The target is a GGDEF domain-containing protein from Burkholderiaceae, possibly a single domain of it.

Target sequence: MATKLARKRDLACVRIGFEEYLLDADKAMQAIKLFRESVRCRRHFAGSHKCQYVVGEKPELELMLVDAEQVLMPRDLPAIGSDVD

The site combines strand residues (including R15, E19, E20, R40, R42, E57 and L61 to L65), loop residues (G17, F18, E60) and helical residues (M29, I32, R36). The binder is an antibody Fv.

Starting design: VH: EVQLVESGGGLVQPGRSLRLSCTTSGFTFSDYFISWFRQAPGKGLEWVGFIKDKASGGTAEYAAFVKGRFTISRDDSRSIAYLQMTSLKPEDTAVYYCSRKIPFGTAIAYWGQGTLVTVSS VL: DILMTQTPLSLSVTPGQPASISCKSSQSPNYIIVYPPAYWYLQKPGQSPQLLIYETSKRYSGVPERFSGSGSGTDFTLKIRRVEAEDVGVYYCMQLRGGQYTFGQGTKVEIK

The two are predicted to dock like this:
């Protein structure tokens, strides 16, 4: 059932505009599909109880497949002086 | 009126350092990325890097050719962005532009006049 | 690396005649690019670049109607319906891809 998936999952980096997100590749494809129908926006407050959204450009959408060996966790970064402890 | 003015260009020897300034006015500086581009004499436009707005964390990103030699920073209180260049090479000779993108988008709509950096013995 | 290739690199146009500039972006084997819009700039002699077209086909504020952009996927076109003397300069296409602004080599447009 999920033995291969439990050991390793295909990963992707999704760029939405100027921000990048790492997630499972199948989820990344779903996210791209949803965001291709979106536009960028910024909230604008027109009064004490009202919020308006100013419409911008469609976001650039990119997906890049990522091998698990390319992923570094903050804990995995080498420390200055080769601290082991 | 949105304005960006570069300064600090000049003649420098290879291996030396130079800091460029991008003085801005006419917009809320902390709300915008500031991008640096360059153009070698007789050549095309090339992106150098940008620094994100304050709300996005104010972090910088660079083109691959920079290889850690340049640092982009910003002083939101003075509305100035900086390009600190070190280990300069003759191929860094160019007019350097600072720029701002349109609101909520990607396009670079506002450009300074540029400042010339010449790296030569 | 992502490349933007413009064709032609140089163009001499009789005033009042149309001009057309092509831009083709390359793909990296590692990227699946969904909707890469293109942007067009004009750099007049001695001036900074100015934005003409954003989101592939939208004219920026103040840009004359003689300029139009089109395209999809990796192929984009800038057209000038009737070239005027003030249109001389170098035209660049651009995309934001892989977190980087990448320009084409430029197309120099001259009046003959």

Numbering is sequential along each chain. Binder residues are marked VH or VL; unmarked residues are the target's. Each trial mutates the parent, the best design so far. All structures and binding outcomes are computed, not measured.

## Trial 1

Q: What is VH F104G with VL L96F likely to do to binding?

A: Likely enhance it. In CDR-H3, VH G104 gives up packing on R42 and V54 but keeps its backbone hydrogen bond with E57. In CDR-L3, the larger VL F96 adds R15 to its contacts with F18 and E60. Either mutation could be responsible, and both carry forward.

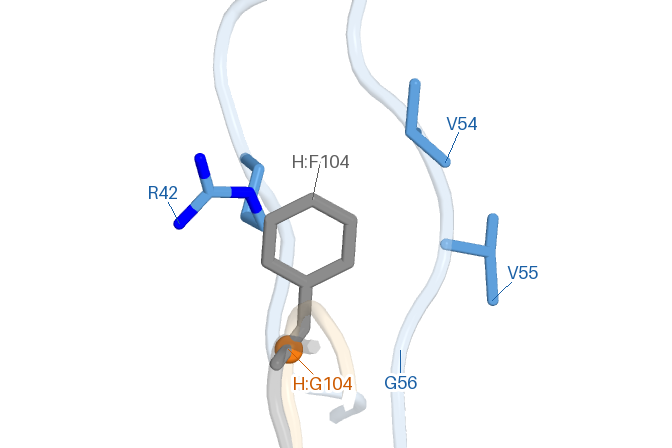
VH F104G near R42 and V54, with the old side chain gray, the new orange and target residues blue. Throughout, dashed lines are the polar contacts of just the one model drawn; the discussion ignores those that don't recur across predictions.

## Trial 2

Q: Is VL G98N/G99W a predicted improvement over the parent?

A: No, it's a step backward. In CDR-L3, VL N98 loses glycine's backbone hydrogen bond to E62. VL W99 reaches F18 and E20, but VH K52 loses its bonds to the F18 backbone and E19. The new bulk may displace better contacts, and the parent stays.

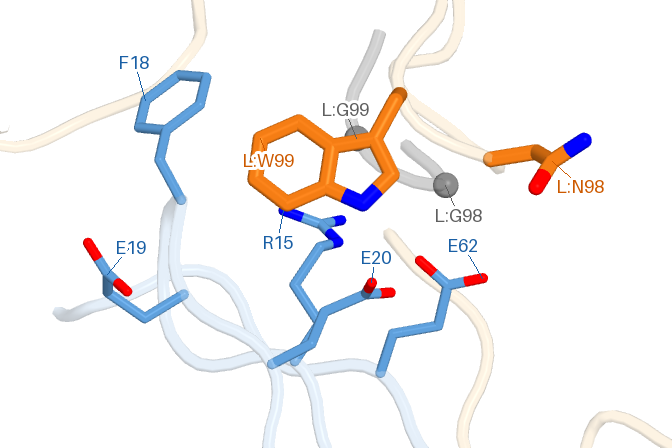
VL G98N/G99W near R15, F18, E20 and E62.

## Trial 3

Q: Is complex formation predicted to be favoured or disfavoured by VL I32E/Y54P?

A: Disfavoured. In CDR-L1, VL I32 bonds backbone to backbone with L63 and rests against L65. Glutamate loses both contacts and brings negative charge near E62, a likely repulsion. The framework proline also gives up tyrosine's packing on E57.

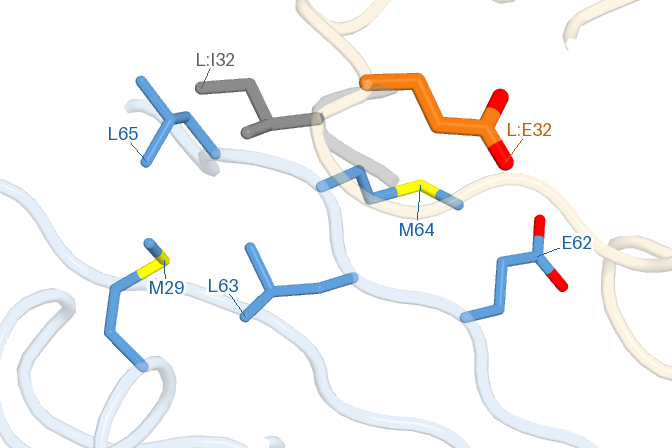
VL I32E beside E62 to L65.

## Trial 4

Q: Does VH F50H with VL Y31R weaken predicted binding?

A: No, binding looks unaffected. In CDR-H2, histidine lies against F18 as phenylalanine does. In CDR-L1, VL R31 keeps the M64 contact and adds a salt bridge with E62. That brings no net gain, so the parent stays.

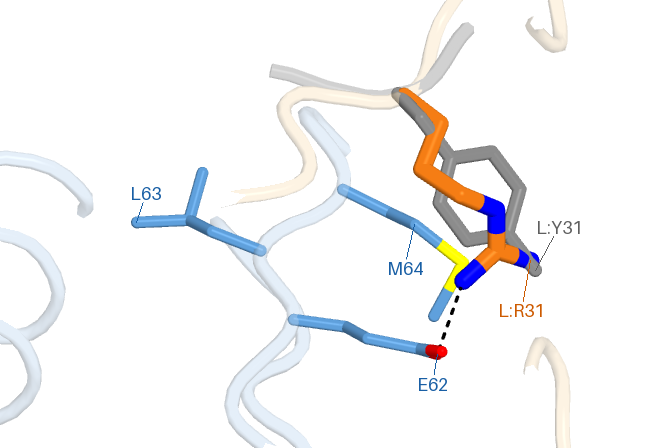
VL Y31R beside E62 and M64.

## Trial 5

Q: What's the predicted effect of VH T106F with VL G99V on binding?

A: Negative, and strongly so. The variant has no reliable modelled pose, so its contacts are unknown. In the parent, VH T106 hydrogen-bonds to R40 and E60, which a phenylalanine side chain cannot do, while VL G99 only grazes R15. Either larger residue might crowd the interface.

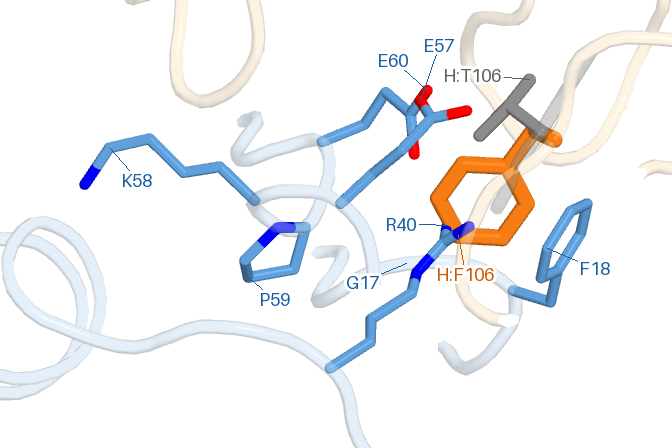
VH T106F, laid onto the parent's pose, near F18, R40 and E60.

## Trial 6

Q: What is VL Y35I/P36S likely to do to binding?

A: Likely enhance it greatly. VL Y35 has no stable target contact, whereas isoleucine packs against R36 and L61 and forms a backbone hydrogen bond with L61. VL S36, like the proline it replaces, only brushes the target, but it may free CDR-L1 to settle along the strand. Both mutations carry forward.

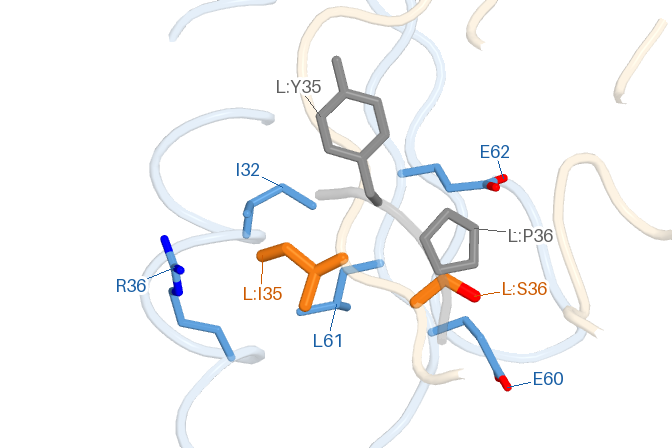
VL Y35I/P36S near R36, E60, L61 and E62.

## Trial 7

Q: Is VH I102K with VL G99R a predicted improvement over the parent?

A: No, it's a step backward. Lysine in CDR-H3 loses isoleucine's packing on E57. VL R99 gains a salt bridge with E20 and a hydrogen bond to the F18 backbone, but VH K52 loses its own bond to that backbone, as in trial 2.

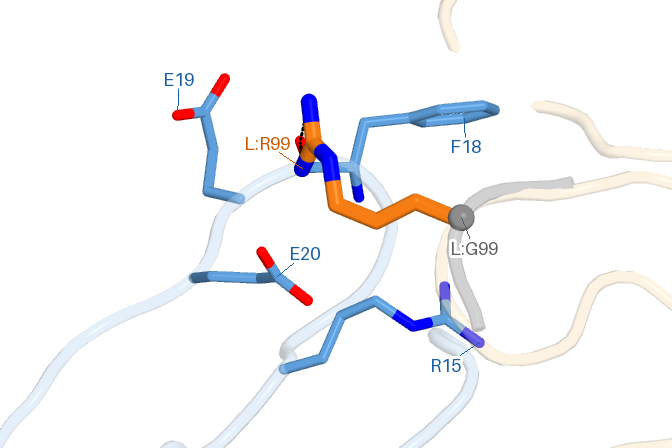
VL G99R near F18, E19 and E20.

## Trial 8

Q: Is complex formation predicted to be favoured or disfavoured by VL N30T/F96Y?

A: Neither; formation looks unaffected. Both asparagine and threonine at VL 30 only skim L63 to L65. VL Y96 keeps the ring against F18 and E60 and adds a hydrogen bond to R15, without evident benefit. The parent stays.

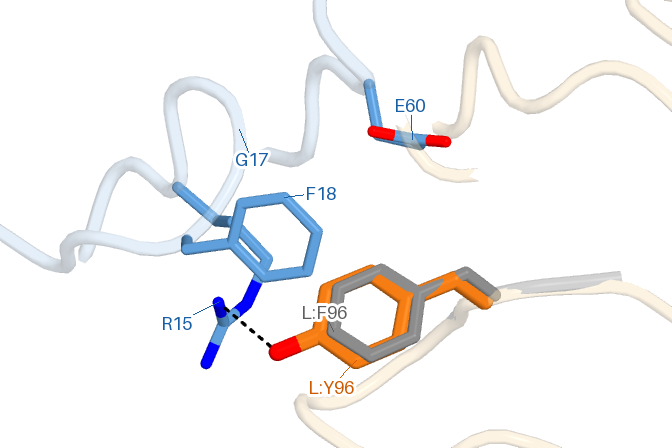
VL F96Y near R15, F18 and E60.

## Trial 9

Q: Does VH G104N with VL F96Q weaken predicted binding?

A: No, binding looks unaffected. VH N104 keeps the E57 backbone bond and adds contacts with C41, R42 and V54. VL Q96 still lies against F18 and E60, and now hydrogen-bonds to E60 and the G17 backbone. An aromatic ring seems unnecessary there, but neither mutation is kept.

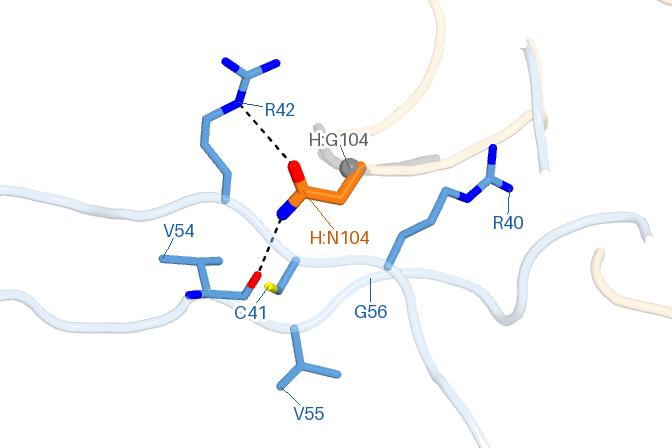
VH G104N near C41, R42 and V54.

## Trial 10

Q: What's the predicted effect of VH G105R with VL P37N on binding?

A: Positive. Both old residues make only glancing contact. VH R105 now packs on E57, placing positive charge by an acidic patch, and VL N37 hydrogen-bonds to E60 through both backbone and side chain. VH T106 trades its bonds to R40 and E60 for one to E57. Better pairing with these glutamates may explain the gain, and both mutations carry forward.

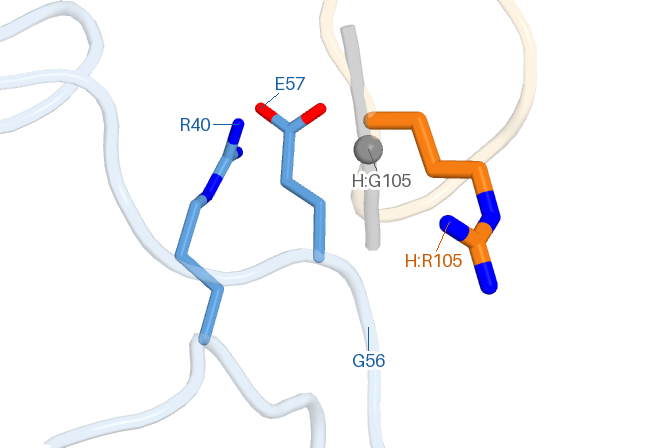
VH G105R near R40, G56 and E57.

## Trial 11

Q: What is VH K101P/G104N likely to do to binding?

A: Likely nothing. Proline in CDR-H3 loses lysine's packing on F18 but also removes a positive charge near R40, and these effects may cancel. VH N104 preserves the backbone bond with E57. The parent stays.

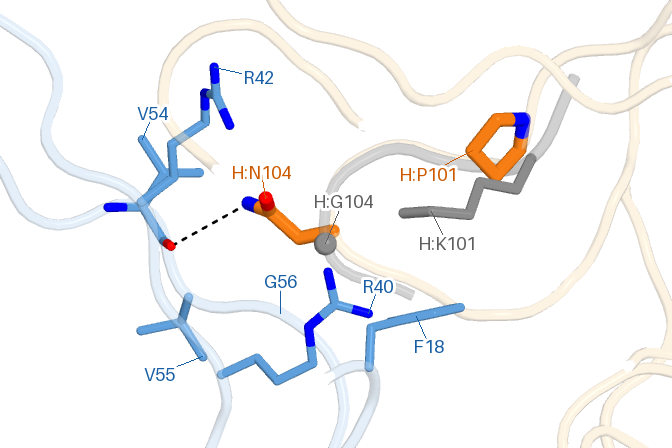
VH K101P/G104N near F18, R40 and R42.

## Trial 12

Q: Is VH G58Y with VL F96L a predicted improvement over the parent?

A: No, it's on par. VH 58, in CDR-H2, makes no lasting target contact as either residue. Returning VL 96 to leucine keeps both the packing on R15 and F18 and the backbone bond to R15, so leucine seems sufficient in this background.

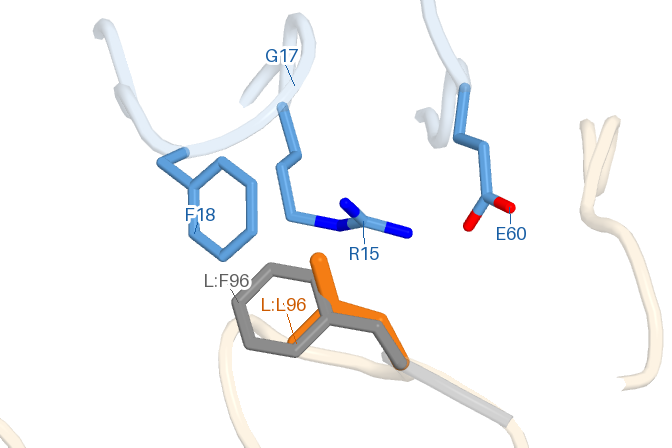
VL F96L near R15 and F18.

## Trial 13

Q: Is complex formation predicted to be favoured or disfavoured by VH K101L with VL G99R?

A: Disfavoured. VH L101 loses contact with F18. VL R99 again pairs with E20 and the F18 backbone, while VH K52 again loses its bond there. Since trial 11 tolerates losing VH K101, the arginine is the likelier cause.

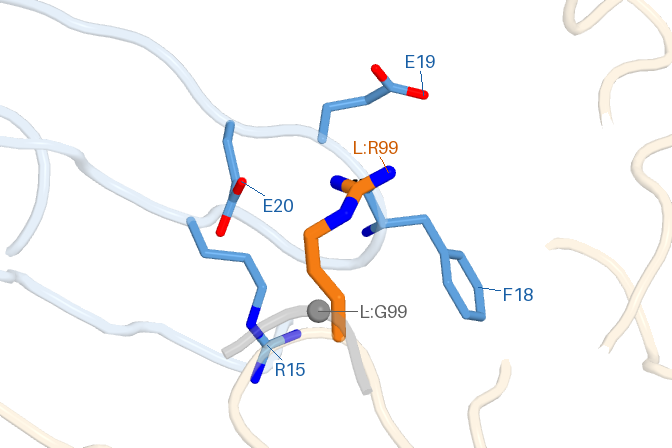
VL G99R beside R15, F18 and E20.

## Trial 14

Q: Does VL I35K/F96D weaken predicted binding?

A: Yes, it does, severely, and no dependable pose emerges. Lysine would put positive charge beside R36, where isoleucine packs on that residue and L61. Aspartate would put a short, charged side chain by F18 and near the acidic E60. Either mismatch could account for the loss.

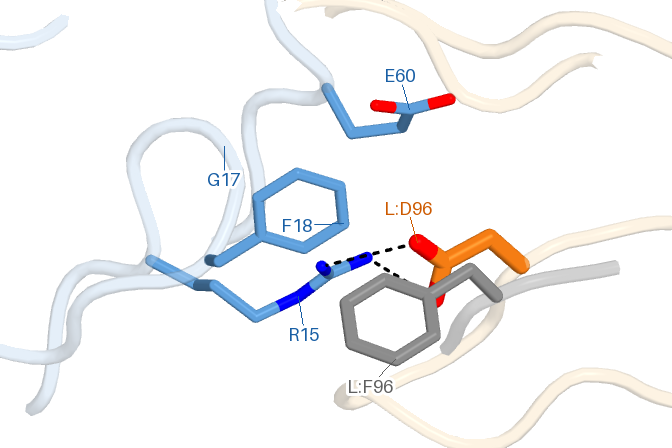
VL F96D near R15, F18 and E60.

## Trial 15

Q: What's the predicted effect of VL I32T/R97T on binding?

A: Negative, by a wide margin. VL T32 holds on to L63, but this smaller, more polar residue loses L65, and VL N30 loses its backbone pairing with L65 too. In CDR-L3, VL T97 forfeits arginine's salt bridge with E62. Both losses probably loosen the hold on this strand.

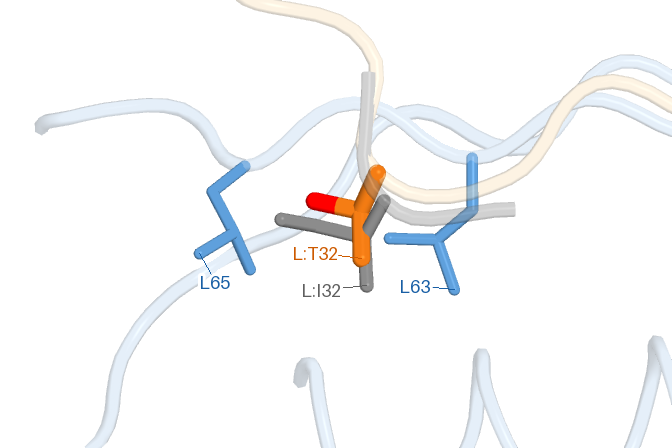
VL I32T beside L63 and L65.

## Trial 16

Q: What is VL I33W/V34L likely to do to binding?

A: Likely diminish it sharply. VL W33 keeps isoleucine's contacts with M29, I32 and L63 and adds R36, while VL L34 now packs on E62. However, VL N30 loses its packing and a hydrogen bond at L65, and VL N37 loses a bond to E60. The added bulk may shift CDR-L1.

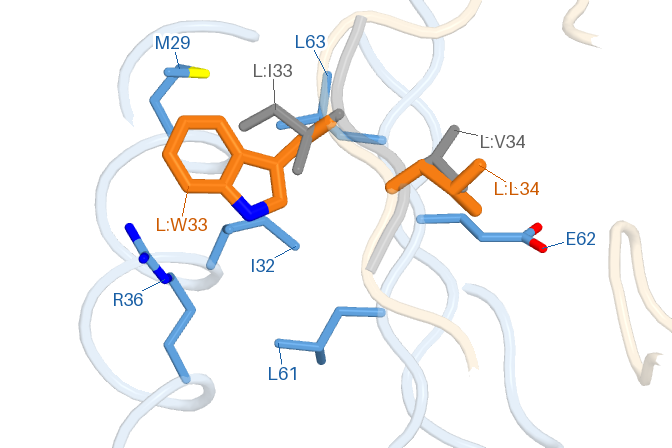
VL I33W/V34L near M29, I32, R36, E62 and L63.

## Trial 17

Q: Is VL Y31E/G98R a predicted improvement over the parent?

A: No, it's a large step backward. VL E31 still touches M64, but sets a like charge near E62, where tyrosine packs. VL R98 keeps the backbone bond to E62 and reaches M64. CDR-L1 also loses packing on L65 and I32. Repulsion is a plausible cause, given that trial 4 tolerates arginine at VL 31.

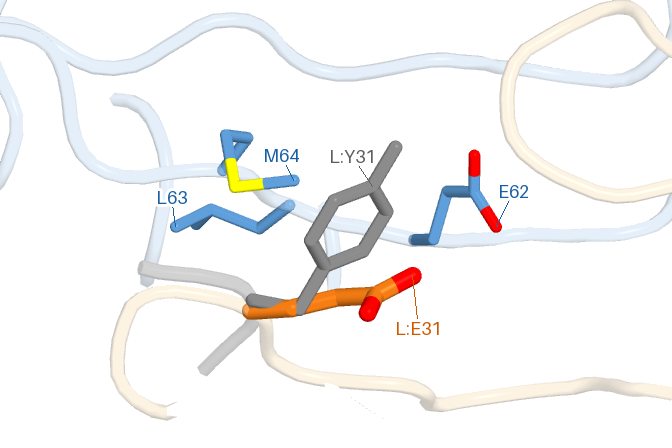
VL Y31E beside E62 and M64.

## Trial 18

Q: Is complex formation predicted to be favoured or disfavoured by VL I32Y/Y39L?

A: Strongly disfavoured. VL Y32 keeps its L63 contacts, but both it and VL N30 lose their packing on L65, suggesting the ring fits less well than isoleucine. Leucine at VL 39 has no hydroxyl to continue tyrosine's hydrogen bond to E60.

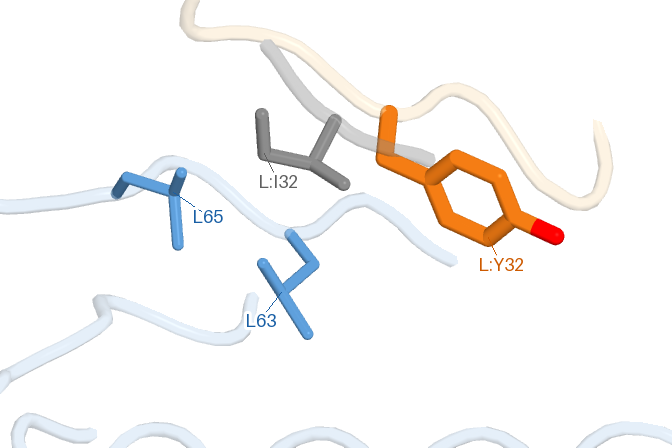
VL I32Y beside L63 and L65.

## What the predictions favour

The best design comes from trial 10 and is predicted to bind far better than the start. It carries VH F104G/G105R and VL Y35I/P36S/P37N/L96F.

Final design: VH: EVQLVESGGGLVQPGRSLRLSCTTSGFTFSDYFISWFRQAPGKGLEWVGFIKDKASGGTAEYAAFVKGRFTISRDDSRSIAYLQMTSLKPEDTAVYYCSRKIPGRTAIAYWGQGTLVTVSS VL: DILMTQTPLSLSVTPGQPASISCKSSQSPNYIIVISNAYWYLQKPGQSPQLLIYETSKRYSGVPERFSGSGSGTDFTLKIRRVEAEDVGVYYCMQFRGGQYTFGQGTKVEIK

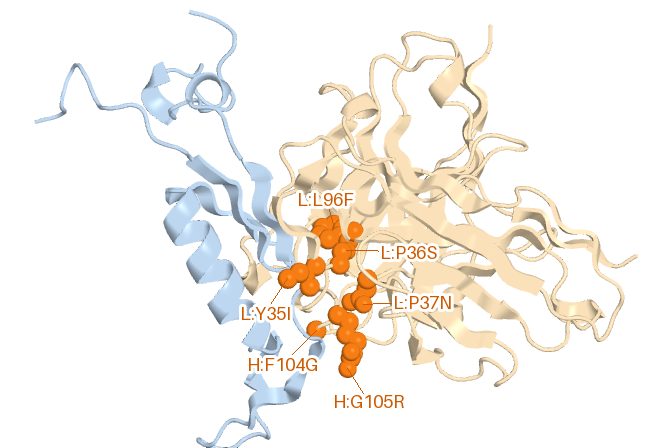
The final complex, with the target pale blue, the binder pale orange and mutated side chains as orange spheres.

Because mutations come in pairs, preferences at single positions are inferences. The predictions favour a CDR-L1 that pairs its backbone with L61, L63 and L65, with isoleucines at VL 32, 33 and 35 packing against that strand and the helical M29, I32 and R36.

The glutamates suit hydrogen-bond donors and positive charge: VH R105 and T106 at E57, VL N37 and Y39 at E60, VL R97 at E62, and VH K52 at E19. F18 is surrounded by VH F33, VH F50 and VL 96, where phenylalanine, leucine, tyrosine and glutamine all appear acceptable. VH 104 tolerates glycine or asparagine, both keeping the backbone bond with E57.

The predictions argue against acidic residues at VL 31, 32 and 96, lysine at VL 35, bulk at VH 106 or VL 33, and replacing the glycines at VL 98 and 99. Above all, avoid adding contacts at the expense of those along L61 to L65 or at F18.